# A nanobody against an HTH cro/C1-type domain

The starting design was a nanobody that rested two loops, CDR2 and CDR3, against an HTH cro/C1-type domain-containing protein from Gammaproteobacteria.

Target sequence: MKGFFPVQCTTTLHKIGLLVKEARLRLSIRQVDLAEQADISLRAVRHIEAGNAEGVSLRDFMMALFTLGITDRVFQSLNEDPAFTSRFLDTAGDKRVRLPKSRSEDF

Starting nanobody: QVQLQESGGGLVQAGGSLRLSCAASGSIVSSLAMGWYRQAPGKQRELVAVIVQNLIKYADSVKGRFTISRDNAKNTVYLQMDSLRPEDTAVYYCNAIDPGGGFPEYWGQGTQVTVSS

Predicted complex (target, then binder):
């Protein structure tokens, strides 16, 4: 039996799809233009904008967001936690990553 | 918050070139998409070119003749216009757009480009 995609997930993808469509229209570009520039298929663009992105690869999904300059808008919570941002920057800037001695996970 | 100042317009003969500049100032400039629109007398304003992240889009009427570029260090966008034609005569407007819709669209005052035959 094929797995079902939860309604909450469908609703979230639909909201992201609207944001993608609105951003594209604000930039005065067509879906074919986005597909070409993001290096993804026109079908993937159409699925993303319609909220039918369940089967779109994460790579293609991220390329659409990045090309439109809205990645941070969609994942705003990643930028709203200063403690996470600080930990990420420490890790990215120093390749000798060390976990806090008394804490082994966050989130 | 964002202020846009166009420069570089003027009178030029057909076949000639002009370079427009749009200097942007303000607290959020680096996060905005920037572009050029134009409006000829009696016509609707139309897109000329837009640049955002990895995307550059030109109107079909200017492809191969115009080049948009951006210097993020100076917060300035340029429009190099080559092989100019009389139908390119218009007021050229710079704009800045937040693709995510969190900030309003910002517009410059415009600079006149006139191409004589």
């Amino acid at each position: 039996m094929k797995g079902f995609f939860p309604v909450q997930c469908t609703t979230t993808l639909h909201k992201i799809g609207l944001l993608v469509k609105e951003a594209r229209l604000r930039l005065s570009i067509r879906q074919v233009d986005l597909a070409e520039q993001a290096d993804i298929s026109l079908r993937a663009v159409r699925h993303i904008e319609a909220g039918n992105a369940e089967g779109v690869s994460l790579r293609d999904f991220m390329m659409a967001l990045f090309t439109l300059g809205i990645t941070d808008r969609v994942f705003q919570s990643l930028n709203e936690d200063p403690a996470f941002t600080s930990r990420f920057l420490d890790t990215a800037g120093d390749k000798r990553v060390r976990l806090p001695k008394s804490r082994s996970e966050d989130f | 918050q964002v202020q846009l100042q166009e420069s570089g317009g003027g009178l030029v003969q057909a076949g000639g070139s002009l370079r427009l500049s749009c200097a942007a100032s303000g607290s959020i400039v680096s996060s905005l998409a920037m572009g050029w629109y134009r409006q000829a007398p009696g016509k609707q304003r139309e897109l000329v070119a837009v640049i955002v992240q990895n995307l550059i889009k030109y109107a079909d009427s200017v492809k191969g003749r115009f080049t948009i570029s951006r210097d993020n260090a100076k917060n300035t966008v340029y429009l190099q216009m080559d092989s100019l034609r009389p139908e390119d005569t218009a007021v050229y407007y710079c704009n800045a757009i937040d693709p995510g819709g969190g900030f309003p669209e910002y517009w410059g005052q415009g600079t006149q480009v006139t191409v004589s035959s």

Residues are numbered sequentially along each chain, not by an antibody scheme. CDR2 lay across the target's Leu27, Ile29, Asp33, Gln37 and Thr67, while CDR3 met its Ala23, Arg26, Leu27 and Arg73. The binder's framework residue Tyr37 hydrogen-bonded to the target's Ser28.

All structures and binding outcomes here are predictions from modeled interfaces, not measurements. Each trial made replacements in the parent, the best binder up to that point.

## The loops around the target's Arg26 and Leu27

Trial 1 changed Ala33 to Gly in CDR1, Val50 to Thr in CDR2 and Gly101 to Leu in CDR3. The first two had grazed the target's Leu27, Val50 also its Ile29, and Gly101 its Arg26 and Arg73. In this binder, the replacements greatly reduced predicted binding. No reliable pose emerged, and no single replacement could be blamed.

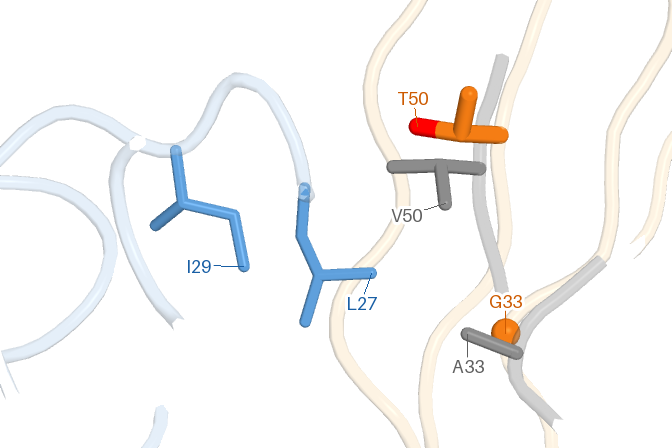
Val50 to Thr and Ala33 to Gly near Leu27 and Ile29, with old side chains gray, new ones orange and target residues blue. Dashes in these pictures mark polar contacts in a single prediction; the text counts only contacts that most of the models share.

Trial 2 changed Phe103 to Tyr at a CDR3 position with no lasting target contact. With the binder so modified, its predicted affinity held about steady, and the parent stayed. Tyrosine also remained clear of the target, so its hydroxyl apparently had nothing to offer.

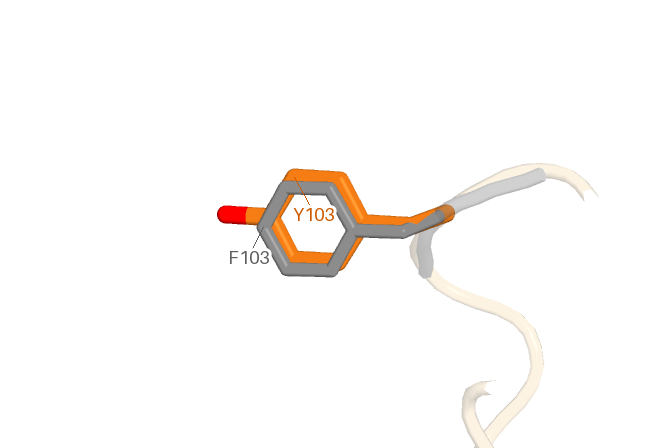
Phe103 to Tyr, with no target residue close enough to draw.

Trial 3 changed Asp98 to Ser in CDR3, where the aspartate had brushed the target's Arg26. This replacement within the binding region disfavored modeled binding and left the pose uncertain. So light a contact did not explain the loss, though a negative charge may have suited this arginine-bearing surface.

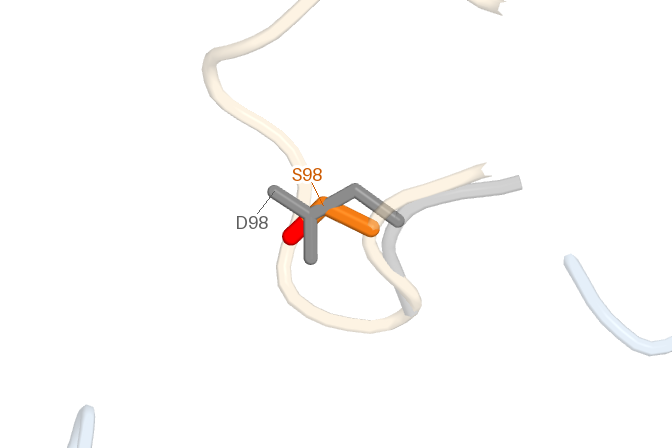
Asp98 to Ser, with no target residue near enough to show.

Trial 4 changed Met34 to Ile, Pro99 to Val and Gly100 to Ser. Met34 had no regular target contact. Pro99 had rested on the target's Ala23 and Leu27, and the backbones of Pro99 and Gly100 had hydrogen-bonded to its Arg26 and Arg73, respectively. The variant was predicted to bind worse and was dropped. It could not be placed reliably; altered CDR3 geometry was one possible cause.

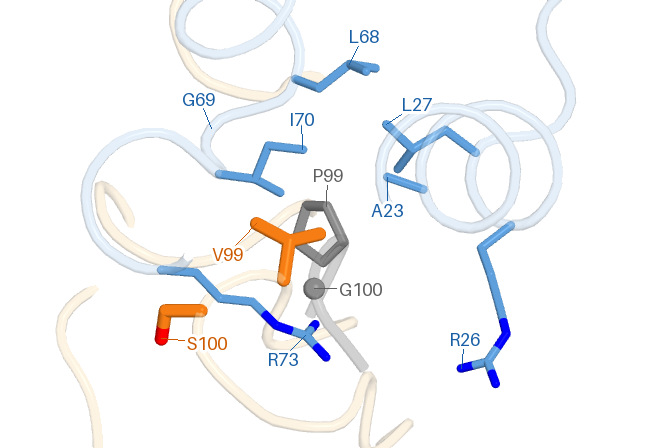
Pro99 to Val and Gly100 to Ser beside the target's Ala23, Arg26, Leu27 and Arg73.

Trial 5 changed Asn54 to Tyr, Asp98 to Asn and Pro99 to Lys. Asn54 had skimmed the target's Gln37 and Phe66, while the other two met its Ala23, Arg26 and Leu27. Under these replacements, the modeled interface became much weaker, with no dependable pose. Losing an acid and adding a base near target arginines may have hurt, although neither change was isolated.

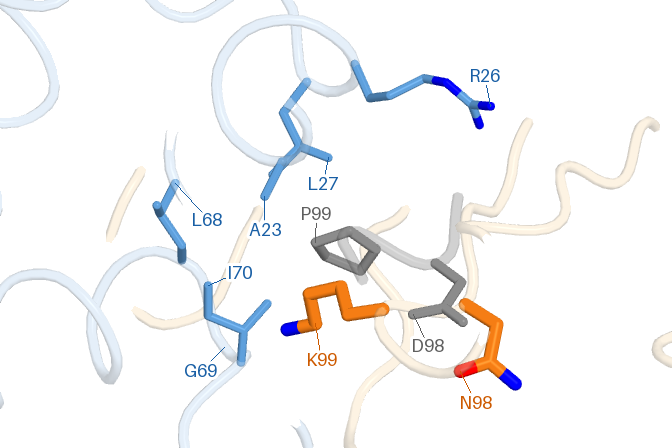
Pro99 to Lys and Asp98 to Asn near the target's Ala23, Arg26 and Leu27.

Trial 6 changed Asn54 to Leu alone, at CDR2's light contact with the target's Gln37 and Phe66. This made predicted binding essentially no different, and the parent was retained. Leucine did settle against Phe66, but the nonpolar contact may only have offset what asparagine provided.

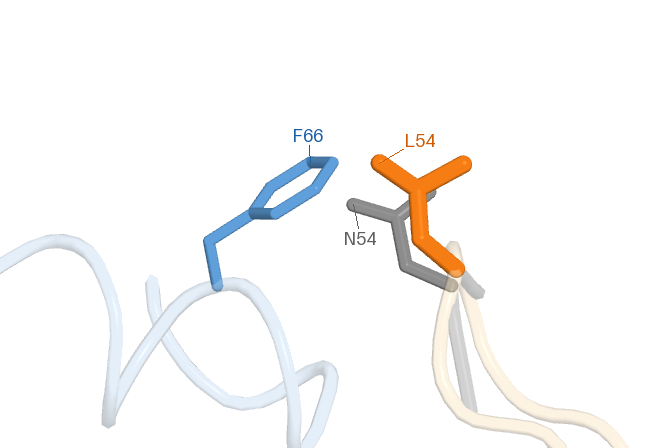
Asn54 to Leu beside the target's Phe66.

Trial 7 changed Ala33 to Glu, Val52 to Ala and Pro99 to Gly. All had met the target's Leu27, Ala33 only faintly, and Pro99 also its Ala23 and Arg26. In this binder, the combination sharply reduced predicted binding, and no trustworthy pose was found. Together, the replacements plausibly stripped nonpolar cover from Leu27 and put a charge nearby.

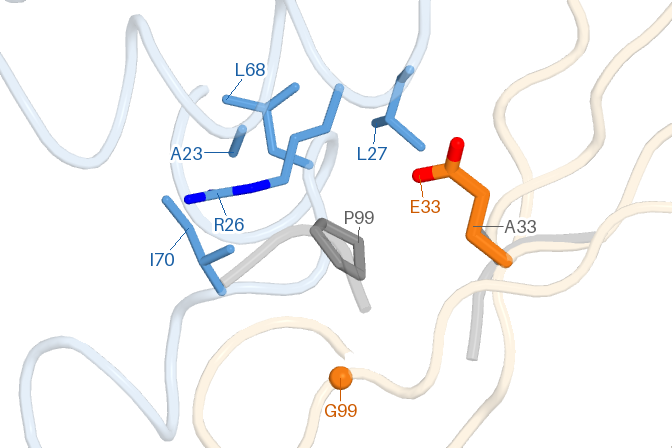
Pro99 to Gly and Ala33 to Glu, laid onto the parent's pose near the target's Ala23, Arg26 and Leu27.

Trial 8 changed only Pro99 to Tyr, at the contact with the target's Ala23, Arg26 and Leu27. Through this replacement, predicted affinity fell, and the variant was discarded without a settled pose. Every variant lacking the proline had now fared worse, suggesting that its compact ring both fitted the surface and constrained the loop.

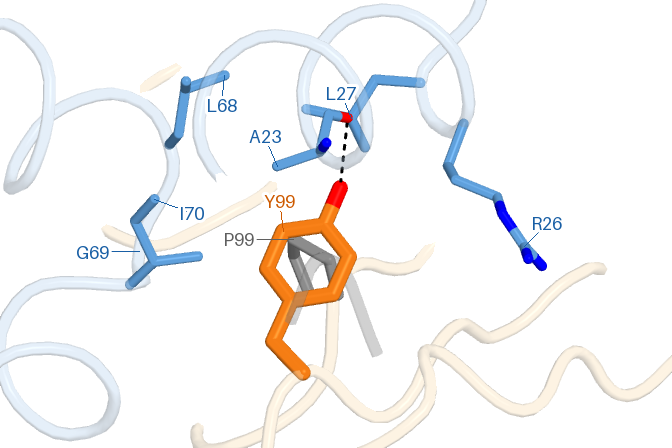
Pro99 to Tyr beside the target's Ala23, Arg26 and Leu27.

## CDR3 and the surface around the target's Arg73

Trial 9 changed Gly100 to Tyr, where glycine had offered a backbone hydrogen bond to the target's Arg73. This replacement strongly favored modeled binding, and the variant became the parent. The new ring lay against the target's Leu19, Ile70, Arg73 and Val74, probably burying a largely nonpolar patch that glycine had left uncovered. In this parent, the binder's Asp98 also formed a salt bridge with Arg73.

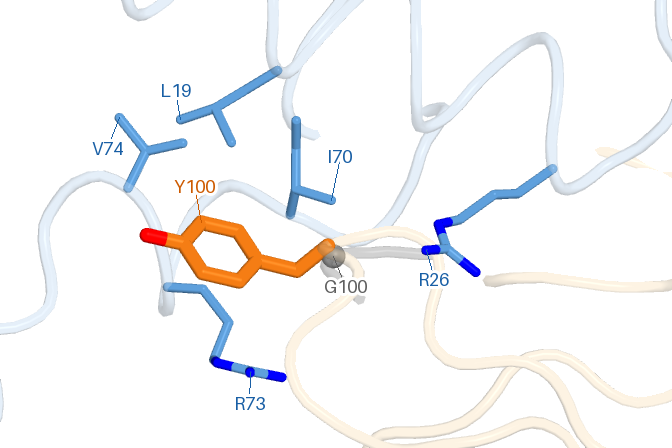
Gly100 to Tyr among the target's Leu19, Arg26, Ile70, Arg73 and Val74.

Trial 10 changed Tyr100 to Glu, removing the ring from the target's Leu19, Ile70, Arg73 and Val74. The variant was dropped, as it was predicted to bind far worse. Its pose was unresolved. Despite the nearby arginine, a carboxylate probably suited the nonpolar patch poorly.

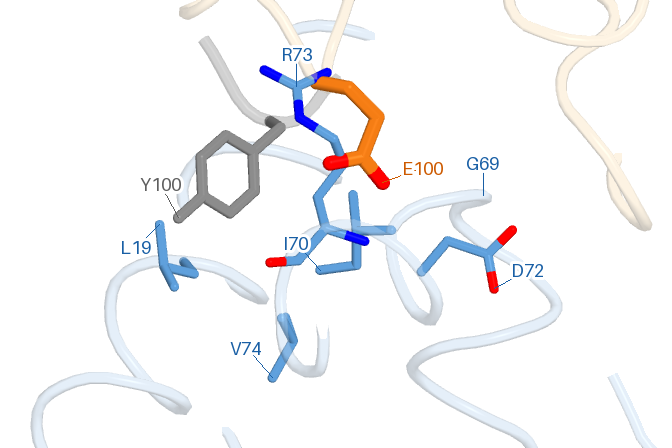
Tyr100 to Glu, laid onto the parent's pose near the target's Leu19, Ile70, Arg73 and Val74.

Trial 11 changed Tyr100 to Trp, Phe103 to Gln and Glu105 to Asp. Tyr100 had covered the same patch, Phe103 now leaned on the target's Arg73, and Glu105 had no stable contact. Under these replacements, the computed interface became weaker. Tryptophan kept tyrosine's partners, but Gln103 left Arg73, and the binder's Leu55 and Pro99 lost the target's Ile29 and Leu27, respectively. Either the bulkier ring or the missing phenylalanine could have contributed.

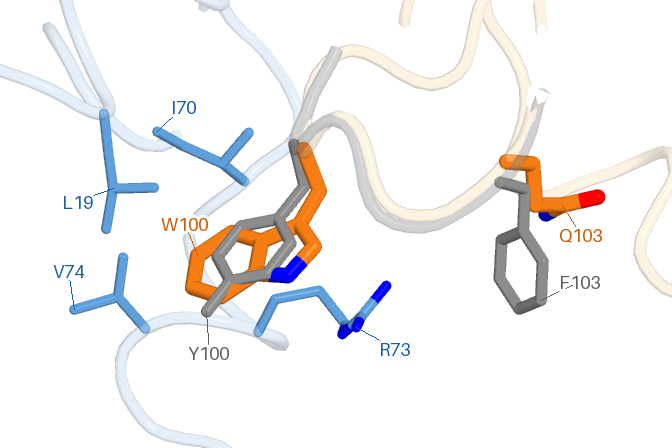
Tyr100 to Trp and Phe103 to Gln, with the target's Leu19, Ile70, Arg73 and Val74.

Trial 12 changed Asp98 to Tyr, Pro99 to Ala and Gly101 to Pro. Asp98 had paired with the target's Arg73, Pro99 had covered its Ala23 and Leu27, and Gly101 had grazed its Arg26. The replacements made predicted binding much weaker. Yet Ala99 kept proline's partners, Tyr98 and Ala99 made backbone hydrogen bonds to Arg26, and Pro101 reached the target's Leu19, Glu22 and Arg26. These and other new contacts perhaps could not repay the lost salt bridge and altered loop.

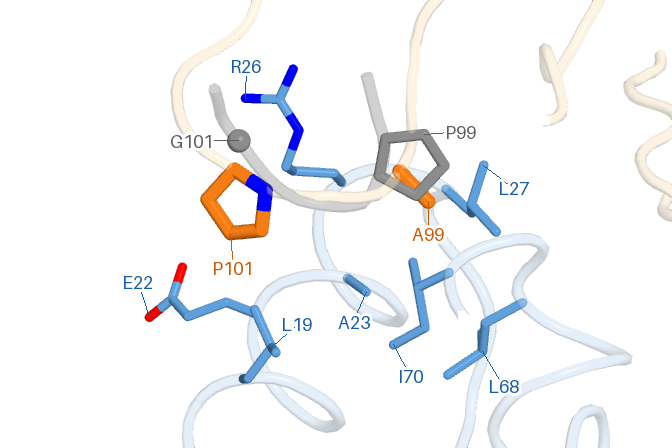
Pro99 to Ala and Gly101 to Pro near the target's Leu19, Glu22, Ala23, Arg26 and Leu27.

## CDR2 and its neighboring loops

Trial 13 changed Ile56 to Thr, Lys57 to Asn and Tyr100 to Ser. Ile56 had made a backbone hydrogen bond to the target's Gln37. Lys57 had lain on its Ile29 and formed a salt bridge with its Asp33, close to the like-charged Arg30, while Tyr100 filled the nonpolar patch. In this binder, the replacements reduced predicted binding. Thr56 kept the backbone bond and Asn57 stayed against Ile29 and Asp33, but Ser100 engaged only Arg73, and Asp98 lost its salt bridge. Uncovering the patch was a likely cost.

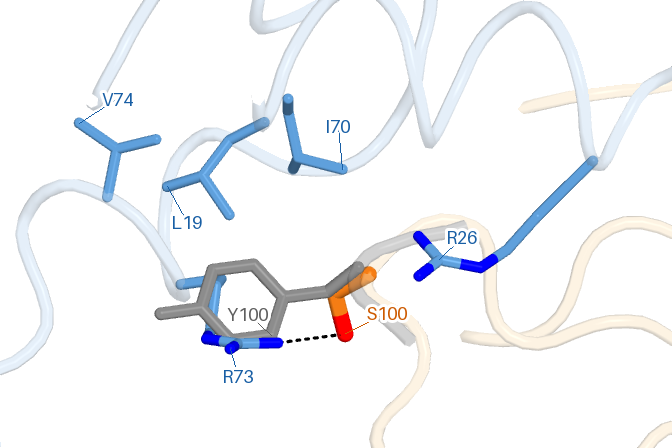
Tyr100 to Ser among the target's Leu19, Arg26, Ile70, Arg73 and Val74.

Trial 14 changed Lys57 to Asn alone, amid the target's Ile29, Arg30 and Asp33. Through this replacement, predicted affinity rose, and the variant became the parent. Asparagine gave up the Asp33 salt bridge but hydrogen-bonded to the target's Gln37, and the binder's Asp60 now paired with Arg30. Relief of repulsion from Arg30 probably outweighed the lost bridge. The result also pointed to the other replacements as the source of the preceding trial's loss.

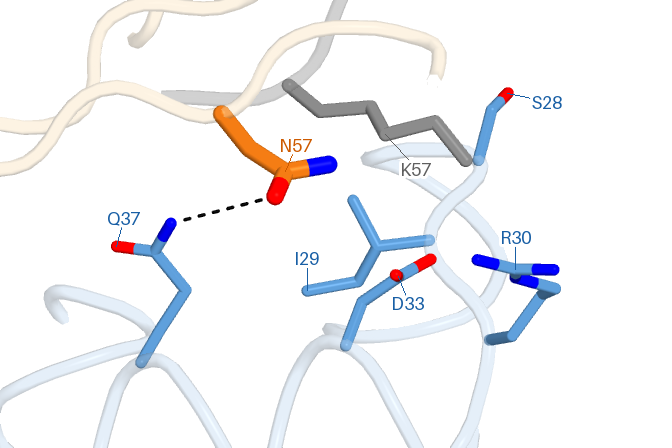
Lys57 to Asn beside the target's Ser28, Ile29, Arg30, Asp33 and Gln37.

Trial 15 changed Val29 to Ile at a CDR1 position without a persistent target contact. The replacement had a roughly neutral influence on modeled binding and was not carried forward. Isoleucine did not engage the target either, which likely explained the indifference.

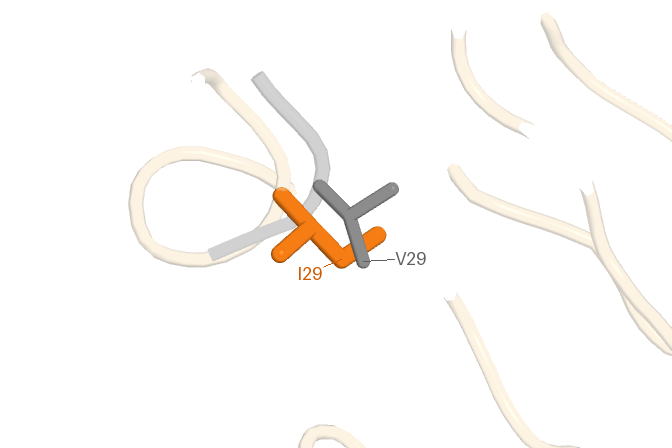
Val29 to Ile, with no target residue within drawing distance.

Trial 16 changed Ser31 to His, Val52 to Thr and Ile97 to Val. Ser31 had stood clear of the target, Val52 had touched its Leu27 and Leu68, and Ile97 its Arg26. The variant was predicted to bind better and was kept as the parent. His31 brushed the target's Arg73, Thr52 retained only Leu27, and Val97 stayed on Arg26. The binder's unchanged Asn54 now lay against the target's Phe66 and Thr67, hydrogen-bonding to the Phe66 backbone. CDR2 may have seated better, but no replacement could be credited individually.

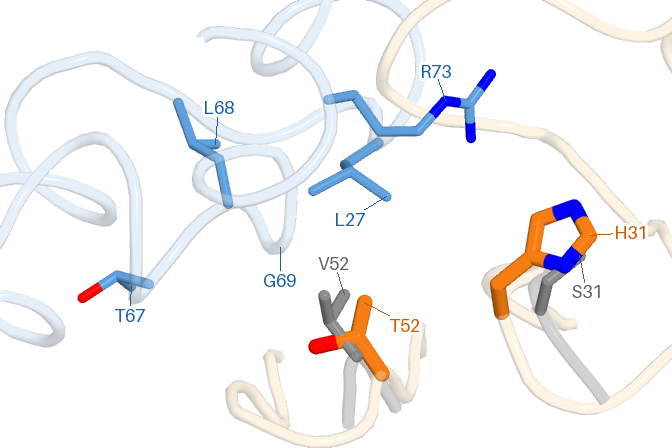
Val52 to Thr and Ser31 to His near the target's Leu27, Thr67, Leu68, Gly69 and Arg73.

## CDR3 between the target's Arg26 and Arg73

Trial 17 changed Asp98 to Asn, at the salt bridge with the target's Arg73. Under this replacement, the predicted interface became far weaker. Asn98 merely grazed the target's Arg26, while Pro99 lost the target's Ala23 and Leu27, and Tyr100 its Leu19. Since asparagine is nearly the same size, the charge probably anchored the loop, consistent with the losses in every variant lacking Asp98.

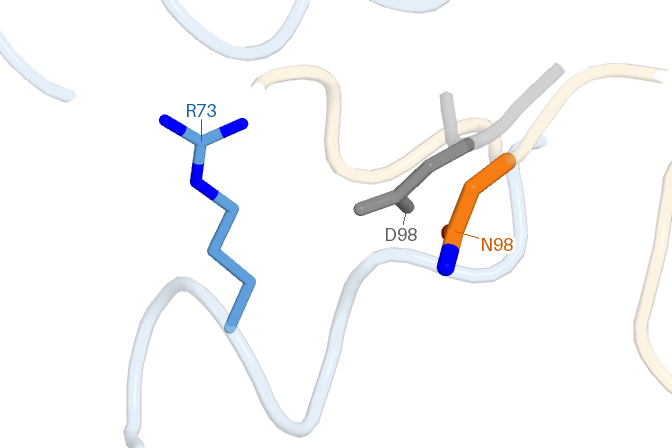
Asp98 to Asn beside the target's Arg73.

Trial 18 changed Tyr100 to Leu. Tyrosine had covered the target's Leu19, Ile70, Arg73 and Val74, with a backbone hydrogen bond to its Arg26. The replacement made predicted binding weaker, and the parent stood. Leucine preserved most of these contacts but missed Val74, and Pro99 slipped off the target's Leu27. Nonpolar character alone seemed insufficient without the ring's reach.

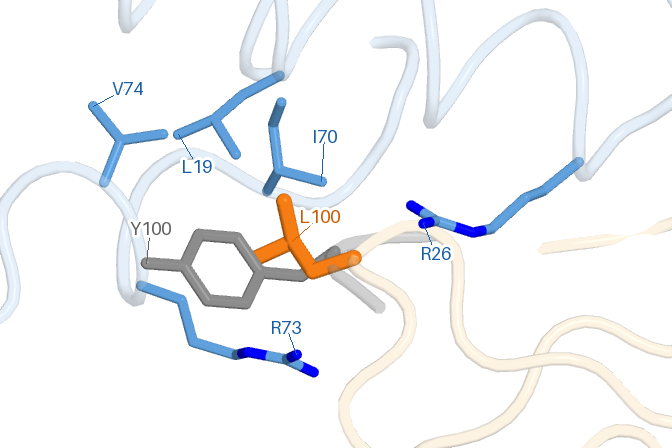
Tyr100 to Leu among the target's Leu19, Arg26, Ile70, Arg73 and Val74.

## The whole interface

The best design came from trial 16 and carried Ser31 to His, Val52 to Thr, Lys57 to Asn, Ile97 to Val and Gly100 to Tyr. Its interface was modeled with confidence, and its predicted binding far exceeded that of the start.

Final nanobody: QVQLQESGGGLVQAGGSLRLSCAASGSIVSHLAMGWYRQAPGKQRELVAVITQNLINYADSVKGRFTISRDNAKNTVYLQMDSLRPEDTAVYYCNAVDPYGGFPEYWGQGTQVTVSS

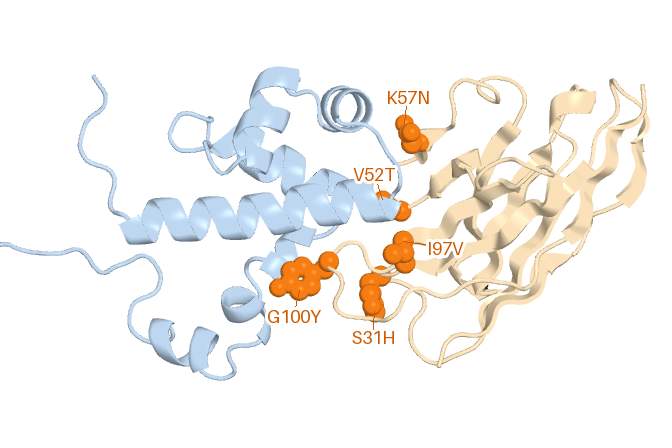
The final complex, with the target pale blue, the binder pale orange and side chains differing from the start as orange spheres.

Above all, the predictions favored three consecutive CDR3 residues: an acidic Asp98 for the target's Arg73, a compact Pro99 on its Ala23 and Leu27, and an aromatic Tyr100 across its Leu19, Ile70, Arg73 and Val74. In CDR2, they favored neutral, polar Asn57 over lysine near the target's Arg30, which paired instead with the binder's Asp60. Thr52 on the target's Leu27, Asn54 at its Phe66 and the Ile56 backbone at its Gln37 completed that side, while the binder's Tyr37 held the target's Ser28.

The predictions argued against removing the charge at binder position 98, replacing Pro99, or putting a small, acidic or aliphatic residue at position 100. Conservative replacements away from the target offered no computed gain on their own.